# A helical minibinder against a DUF1871 protein

The binder covers a largely helical face of a DUF1871 domain-containing protein from Bacteroidota, where aromatic side chains lie among acidic ones. It is a 90-residue minibinder that meets this surface with its first and third helices.

Target sequence: MNEELIEKVKQILTEWNPLGDYASEVEDLNNYETEAIDILFYLNKKSSVERINKVMVEIVSDAFGLLDDFEDTLQYAEKIKKSLNE

Starting binder: PTEEEVDEILKYIGAKPVYDGQNALLRTTDDIEEGAEILRELAEEALEALREEGVEEEYIEKYIEEAKGAIERWKKKKKRRLKLEKILNQ

Co-folded model of the target and the binder:
Amino acid sequence: MNEELIEKVKQILTEWNPLGDYASEVEDLNNYETEAIDILFYLNKKSSVERINKVMVEIVSDAFGLLDDFEDTLQYAEKIKKSLNE
Amino acid sequence: PTEEEVDEILKYIGAKPVYDGQNALLRTTDDIEEGAEILRELAEEALEALREEGVEEEYIEKYIEEAKGAIERWKKKKKRRLKLEKILNQ
Repeated sequence: MNEELIEKVKQILTEWNPLGDYASEVEDLNNYETEAIDILFYLNKKSSVERINKVMVEIVSDAFGLLDDFEDTLQYAEKIKKSLNE
Repeated sequence: PTEEEVDEILKYIGAKPVYDGQNALLRTTDDIEEGAEILRELAEEALEALREEGVEEEYIEKYIEEAKGAIERWKKKKKRRLKLEKILNQ
């Protein structure tokens, strides 16, 4: 697993901040590092933005038990796509 | 096999069953140690499959360490999720 890519995805997930104000309640969140690693496991350079978005949302939802659909997540999936291709 | 072929074998035979299992167990179990034991069983089955593919012992040893780490990360994620669910449901 590429450490530089992990750091890029951590930054993207932090910009998204799906936990919002509840982020402070998660001990050792470390900019969503665990979620970044898990998301990247399922992806490669050929993954579409749509697939990236699905994986990203599902992993984050599962990690934190979030039941509501997230809005406007495609912009973050696009950033992950760009990072995969750098 | 080439280094790339070994990586694909390790990923899809070794790691993927454990990753798929951990995601499903985040939703379905509240007993962290029971979930961890299920993940250990999945990892042991994957390990046997890796050996059947002829993966060299050096890579098997690395897989074992990585699987242990993944299970510990899963336990941490499950604890975080359970704590957050309490906060959100209050």

Every structure and effect described here is computed, not measured. At the outset, binder helix 1 lies across the target's Asp38, Phe41, Tyr42 and Asp62. Helix 3 also reaches Asp38 and Asp62, and extends over the target's Phe64, Val26, Glu25 and Tyr22. Each step makes one or two swaps in the working design, the best binder so far, and is compared with it.

## Around the target's Asp62 and Phe64

Step 1 is Arg81Glu/Leu84Lys, and predicted binding is impaired. In helix 3, Arg81 hydrogen-bonds to the backbone of the target's Asp62 and rests against Ala63 and Gly65, while Leu84 covers the target's Phe64. The variant cannot be placed reliably. Glutamate cannot donate that bond, and lysine brings charge to a hydrophobic contact, so either could be responsible. The starting design stays.

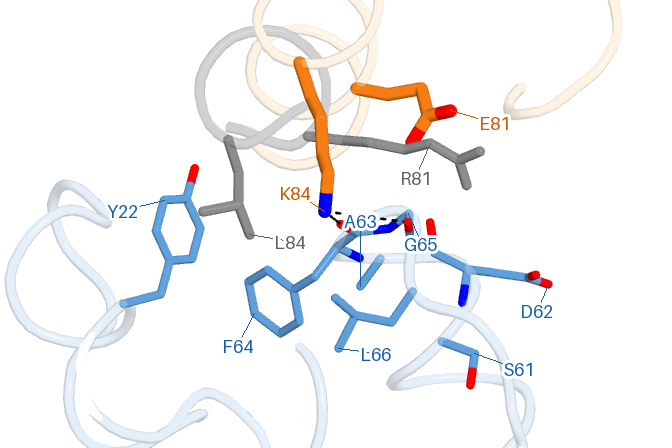
Arg81Glu/Leu84Lys near the target's Asp62, Ala63 and Phe64, with old side chains gray, new ones orange and target residues blue. Throughout, dashed lines are the polar contacts of just the one model drawn; the description keeps to bonds found in a majority of the models.

With Leu26Pro in step 2, the binder is expected to bind far less strongly. Leu26, in helix 1, leans on the target's Asp62, and no dependable complex emerges without it. Proline lacks the amide hydrogen a helix needs, so it may distort the backbone as well as remove a contact. We keep leucine.

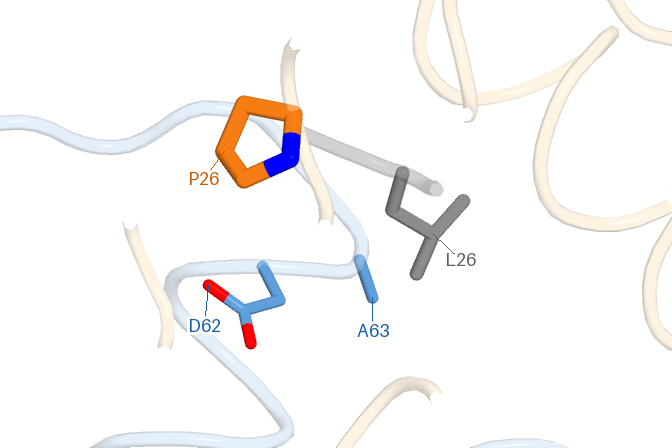
Leu26Pro by the target's Asp62 and Ala63, with the variant laid onto the earlier design's pose.

For Arg80Ile, step 3, the predicted binding outlook is about neutral. Arg80, in helix 3, touches the target's Val26; isoleucine keeps that contact and adds Phe64. The binder's Lys83 also gains a salt bridge and a backbone hydrogen bond with the target's Glu25. These sensible-looking additions bring no clear benefit, and the swap is not adopted.

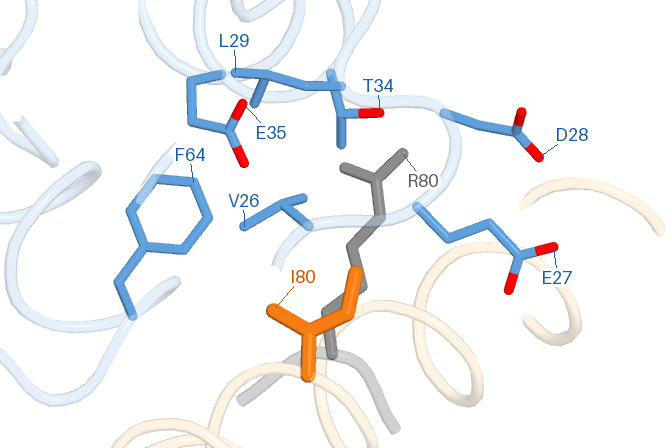
Arg80Ile among the target's Val26, Leu29 and Phe64.

Step 4 tries Gly21Ala/Arg80Ile, and the prediction is improved binding. Ile80 again bridges the target's Val26 and Phe64, whereas binder position 21 makes no steady target contact as either residue. Since Arg80Ile alone was neutral, the difference points to Ala21, by itself or together with Ile80. Alanine favors a helix more than glycine does and may steady helix 1. Both swaps enter the working design.

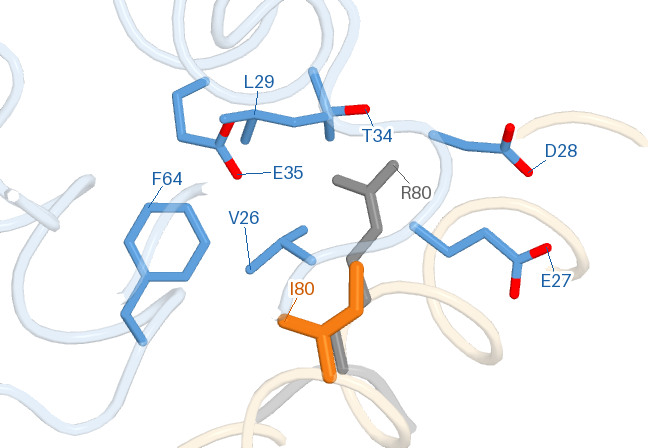
The Arg80Ile swap of this pair, beside the target's Val26, Leu29 and Phe64.

## The acidic patches at Glu25 and Asp38

Step 5 brings Val18Phe/Ile87Arg, and modelled binding is severely impaired. Val18, in helix 1, has no lasting contact with the target, while Ile87, near the end of helix 3, lies against the target's Tyr22 and Glu25. The variant has no trustworthy placement. Arginine may cover the tyrosine poorly despite the neighboring acid, or phenylalanine may crowd the binder's own fold. Neither is kept.

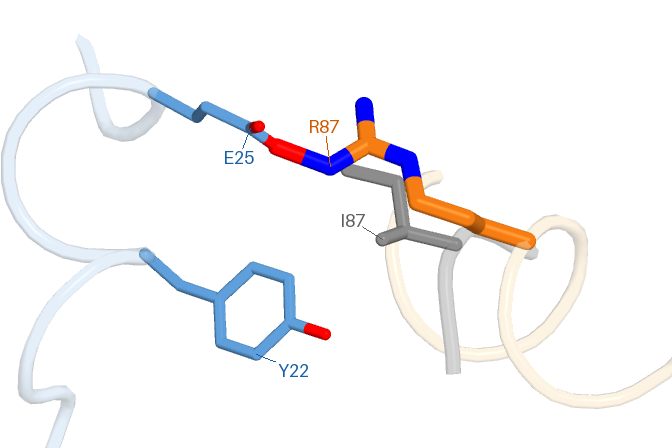
Ile87Arg next to the target's Tyr22 and Glu25.

Edited by Asp20Glu/Lys83Arg in step 6, the binder is predicted to bind less strongly. Asp20, in helix 1, makes backbone and side-chain hydrogen bonds with the target's Tyr42, which the longer glutamate only grazes. Arg83 reproduces the lysine's bonds to the target's Glu25. Elsewhere, binder Arg73 and Leu84 pick up the target's Ile37 and Leu19 respectively, and binder Arg27 loses its packing against Asp62. The lost Tyr42 bonds are the likeliest cause, though the swaps are not separated. The pair is dropped.

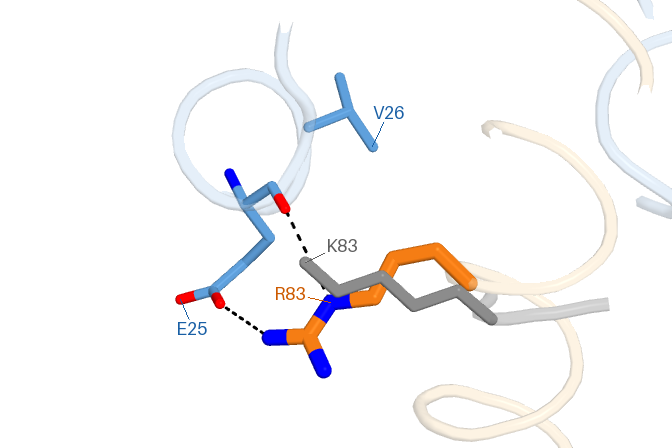
Lys83Arg beside the target's Glu25 and Val26.

The computed outlook for step 7, Lys16Gln/Lys77Asn, is strongly negative. Lys16 in helix 1 lies along the target's Phe41, and Lys77 in helix 3 touches Thr34 and forms a salt bridge with Asp38. No convincing pose is found for the variant. Both replacements are shorter and uncharged, so they probably give up reach as well as attraction to an acidic surface. Both lysines stay.

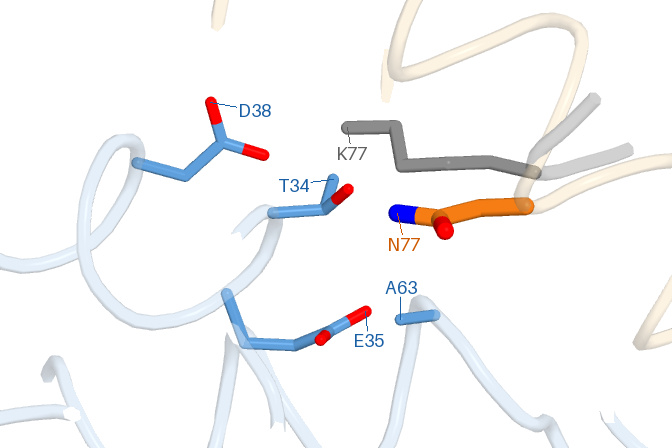
Lys77Asn near the target's Thr34, Glu35, Asp38 and Ala63.

For Gln22Glu/Lys83Glu in step 8, the calculation indicates impaired binding. The binder's Gln22, in helix 1, just brushes the target's Asp38, and glutamate there puts two negative charges close together. Glu83 gives up the salt bridge and hydrogen bond with the target's Glu25 and finds no steady replacement. Each swap points an acid toward an acid, which plausibly explains the loss, and we retain neither.

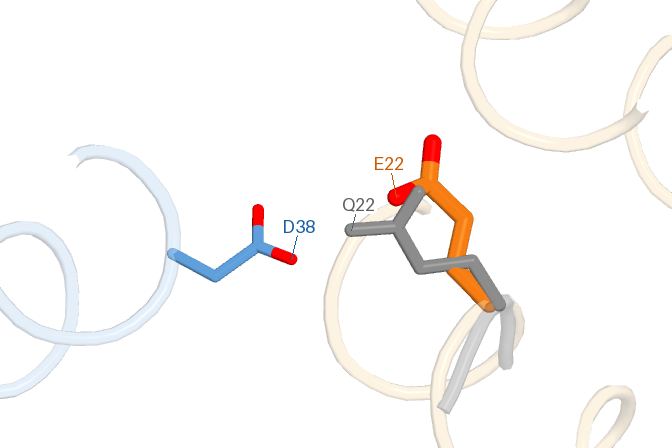
Gln22Glu alongside the target's Asp38.

## The aromatic edge at Phe41 and Tyr42

In step 9, the Lys11Trp variant has impaired predicted binding. Lys11, in helix 1, rests on the target's Phe41, and in the starting complex it also hydrogen-bonds to that residue's backbone. Tryptophan might seem a natural partner for the ring, but the variant's position on the target is uncertain. A rigid indole may be unable to follow the flexible lysine's path. It is set aside.

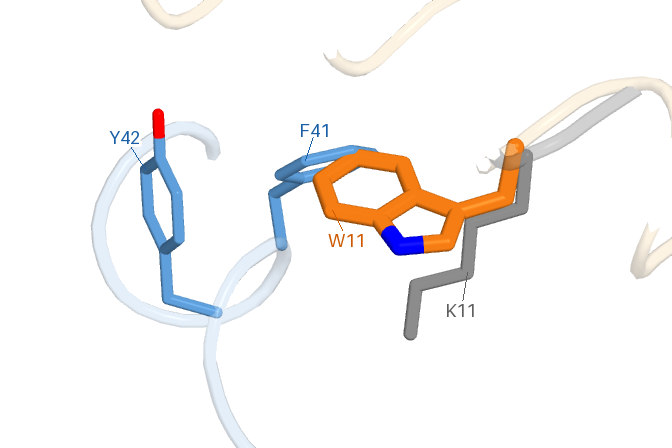
Lys11Trp by the target's Phe41 and Tyr42, with the variant laid onto the earlier design's pose.

With Lys11Leu, step 10, the binder should bind less strongly, according to the prediction. Leucine contacts the target's Tyr42 instead of Phe41, and binder Asp20 loses its backbone hydrogen bond to Tyr42. Two hydrophobic replacements have now fallen short, suggesting that lysine's length and charged tip suit this edge better. Lys11 remains.

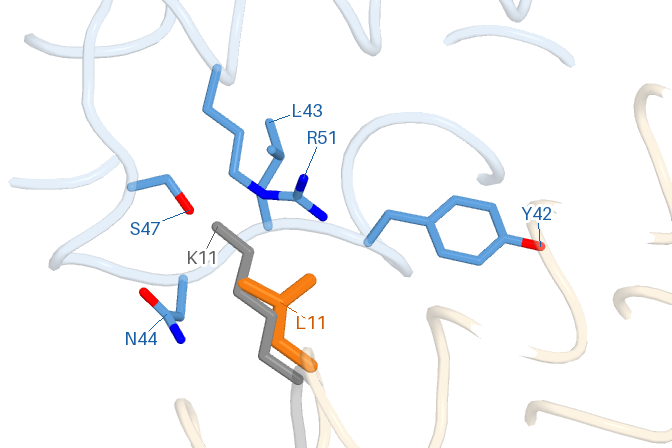
Lys11Leu near the target's Tyr42, Leu43 and Asn44, with the old binder laid onto the new pose.

## The face between Asp28, Asp38 and Phe64

Step 11 is Leu84Arg, with a strongly negative predicted outlook. The leucine's cover of the target's Phe64 is removed, and no reliable complex is obtained. This single swap shows that position 84 is sensitive in its own right. Together with the lysine in step 1, it suggests that this hydrophobic patch accommodates a positive charge badly, however acidic the wider surface. Leucine stays.

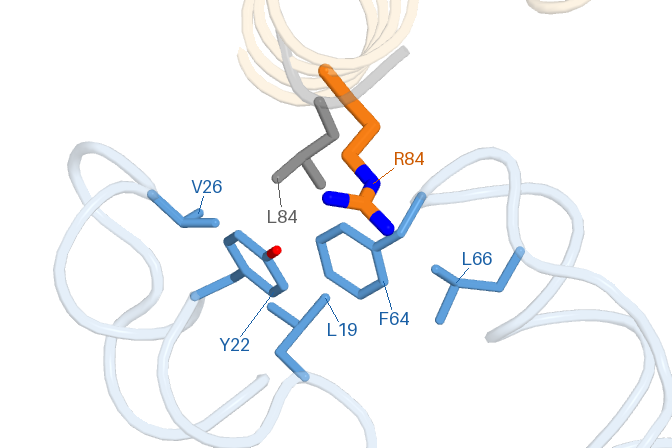
Leu84Arg amid the target's Leu19, Tyr22, Val26, Phe64 and Leu66.

The prediction for step 12, Lys77Leu, is greatly impaired binding. Lys77 touches the target's Thr34 and pairs with Asp38, and the leucine variant settles into no credible pose. Leucine suits a helix but cannot form a salt bridge. Polar asparagine, in step 7, could not either, so the long, positively charged side chain is probably what matters. We keep Lys77.

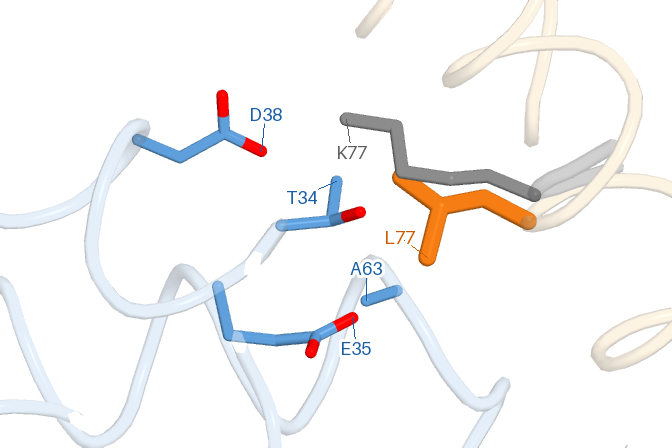
Lys77Leu facing the target's Thr34, Glu35, Asp38 and Ala63.

Step 13, Arg27Trp/Arg81Ala, leaves computed binding badly impaired. These arginines converge on the target's Asp62 from different helices: Arg27 lies against it and forms a salt bridge, while Arg81 bonds to its backbone and touches Gly65. The variant cannot be positioned with any assurance. Removing both grips on one acid is a plausible cause, although we cannot apportion the loss. Both arginines are retained.

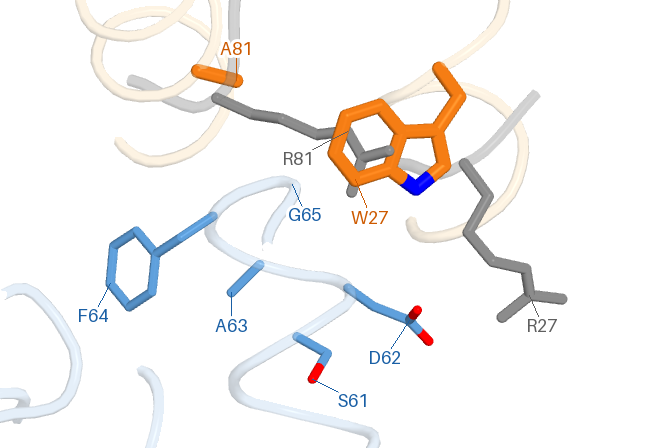
Arg27Trp/Arg81Ala around the target's Asp62, Ala63 and Gly65.

If the binder carries Leu26Tyr, as in step 14, it is expected to bind much less strongly. Leu26 now only skims the target's Asp62 and Ala63, yet tyrosine leaves no well-defined complex. So light a contact does not explain so large an effect. The ring may not fit here, or leucine may help hold the binder's shape. The working design is unchanged.

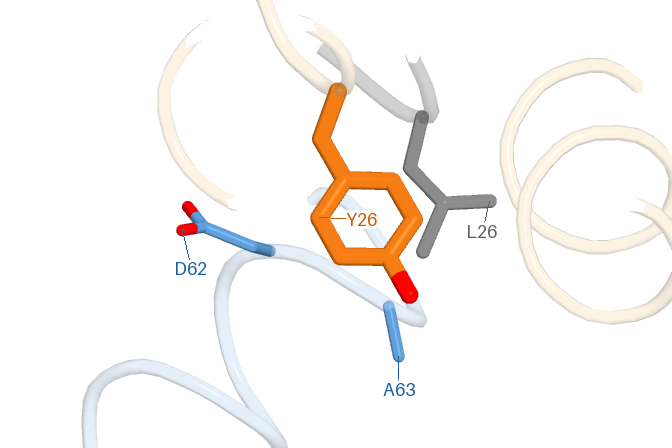
Leu26Tyr beside the target's Asp62 and Ala63.

For Lys76Ile in step 15, the predicted outlook is positive. Lys76, in helix 3, has no steady partner on the target, whereas isoleucine sits against Asp28 in a target loop. Binder Arg73 gains the target's Ile37, Ile80 reaches Leu29, and Lys77 trades Thr34 for Ala63. Binder Asn23 loses a hydrogen bond to Tyr42, and Arg27 some contact with Asp62. The benefit may come from helix 3 seating more snugly, more than from the Asp28 contact itself. Ile76 is carried forward.

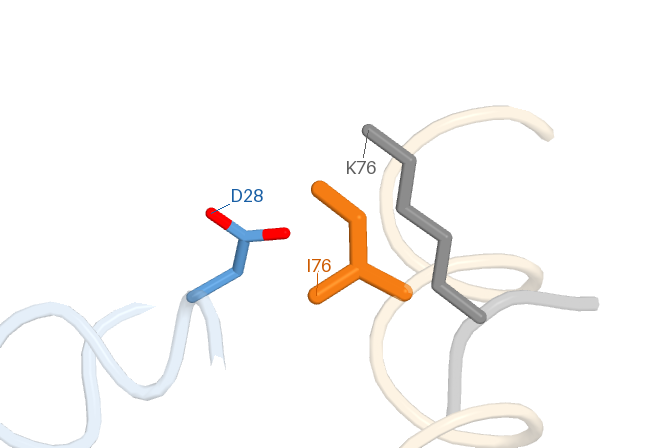
Lys76Ile next to the target's Asp28.

## The aromatic flanks, Phe41 and Tyr22

Step 16 combines Ala15Leu/Leu88Phe, and modelled binding is improved. In helix 1, Leu15 keeps the alanine's contact with the target's Phe41 while offering more hydrophobic surface. At the end of helix 3, Phe88 keeps the target's Tyr22 and extends to Leu66. Binder Leu26 also firms up against Asp62, and Lys83 meets the target's Val26. Both swaps enlarge a nonpolar residue already facing a ring, and either or both may supply the gain. Both join the working design.

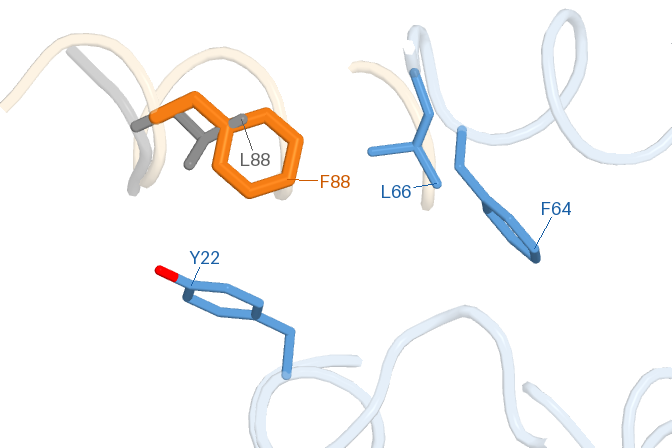
Leu88Phe among the target's Tyr22, Phe64 and Leu66.

With Tyr19Leu/Leu26Met in step 17, the binder is predicted to bind far less strongly. The binder's Tyr19 spans the target's Asp38 and Phe41, but leucine holds only Phe41, and Met26 scarcely reaches Asp62. Binder Lys16 leaves Phe41, and Asp20 loses both hydrogen bonds to Tyr42. Helix 3 adds contacts with the target's Thr34 and Phe64, but these apparently cannot offset a loosened helix 1. Neither swap is taken.

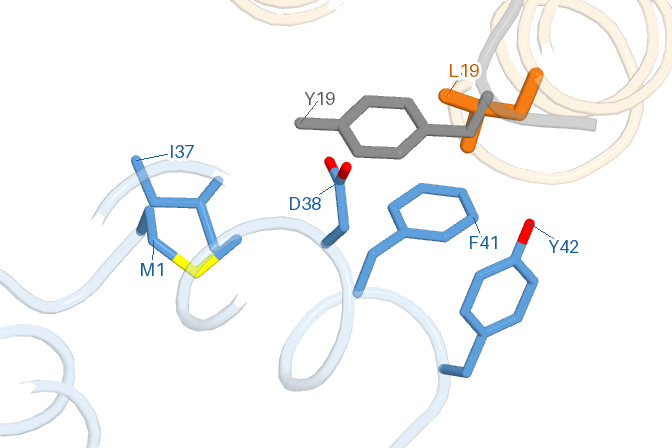
Tyr19Leu near the target's Asp38, Phe41 and Tyr42.

Step 18 is Leu26Phe/Phe88Ile, for which the calculation gives sharply impaired binding. Phe26 touches the target's Ala63 as well as Asp62, while Ile88 keeps Tyr22 but loses Leu66. Binder Tyr19, Lys77 and Arg81 gain contacts with the target's Tyr42, Thr34 and Phe64 respectively. However, Asp20 again loses its bonds to Tyr42, and binder Gln22 loses one to Asp38. The extra ring may displace helix 1, though the smaller residue at 88 could also contribute. The pair is discarded.

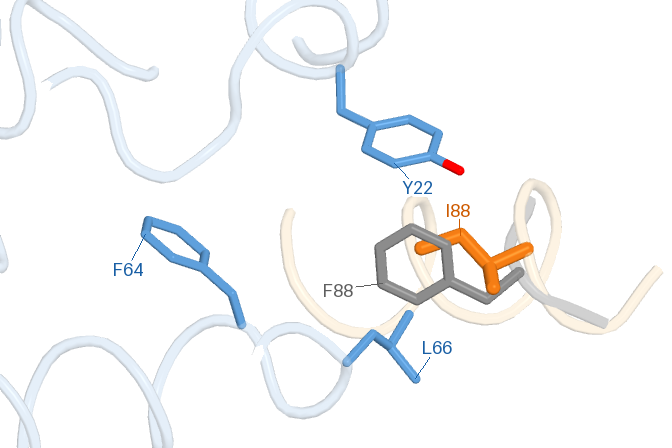
Phe88Ile beside the target's Tyr22, Phe64 and Leu66.

## What this target wants

The best design is the one from step 16, carrying Ala15Leu/Gly21Ala/Lys76Ile/Arg80Ile/Leu88Phe. Its predicted binding is far better than that of the start, and its interface is modelled with confidence.

Final binder: PTEEEVDEILKYIGLKPVYDAQNALLRTTDDIEEGAEILRELAEEALEALREEGVEEEYIEKYIEEAKGAIERWKIKKKIRLKLEKIFNQ

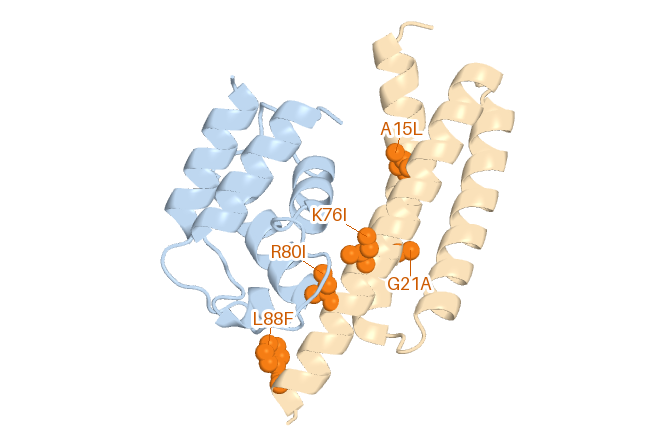
The whole final complex, with the target pale blue, the binder pale orange and side chains that differ from the start as orange spheres.

The predictions favor a nonpolar stripe along helix 3. Binder Ile80 and Leu84 cover the target's Val26 and Phe64, while Ile87 and Phe88 meet its Tyr22. Isoleucine is also preferred to lysine at 76, although its Asp28 contact is not evident in the final complex. Around the stripe, the favored designs keep long basic side chains: Lys77 for the target's Asp38, and Arg27 and Arg81 for its Asp62.

On helix 1, they surround the target's Phe41 with Lys11, Leu15, Lys16 and Tyr19. They keep the short Asp20 for hydrogen bonding to the target's Tyr42, neutral Gln22 beside Asp38, and alanine at 21. Position 26 appears to need leucine's size and shape, since every variant replacing it fares much worse, though methionine and phenylalanine were tried only in pairs.

The predictions argue against positive charge at binder position 84, hydrophobic replacements for Lys11 or Lys77, and acids facing the target's Glu25 or Asp38. They also warn against loosening Asp20's hold on the target's Tyr42: whenever those bonds give way, predicted binding falls, even when new contacts appear elsewhere.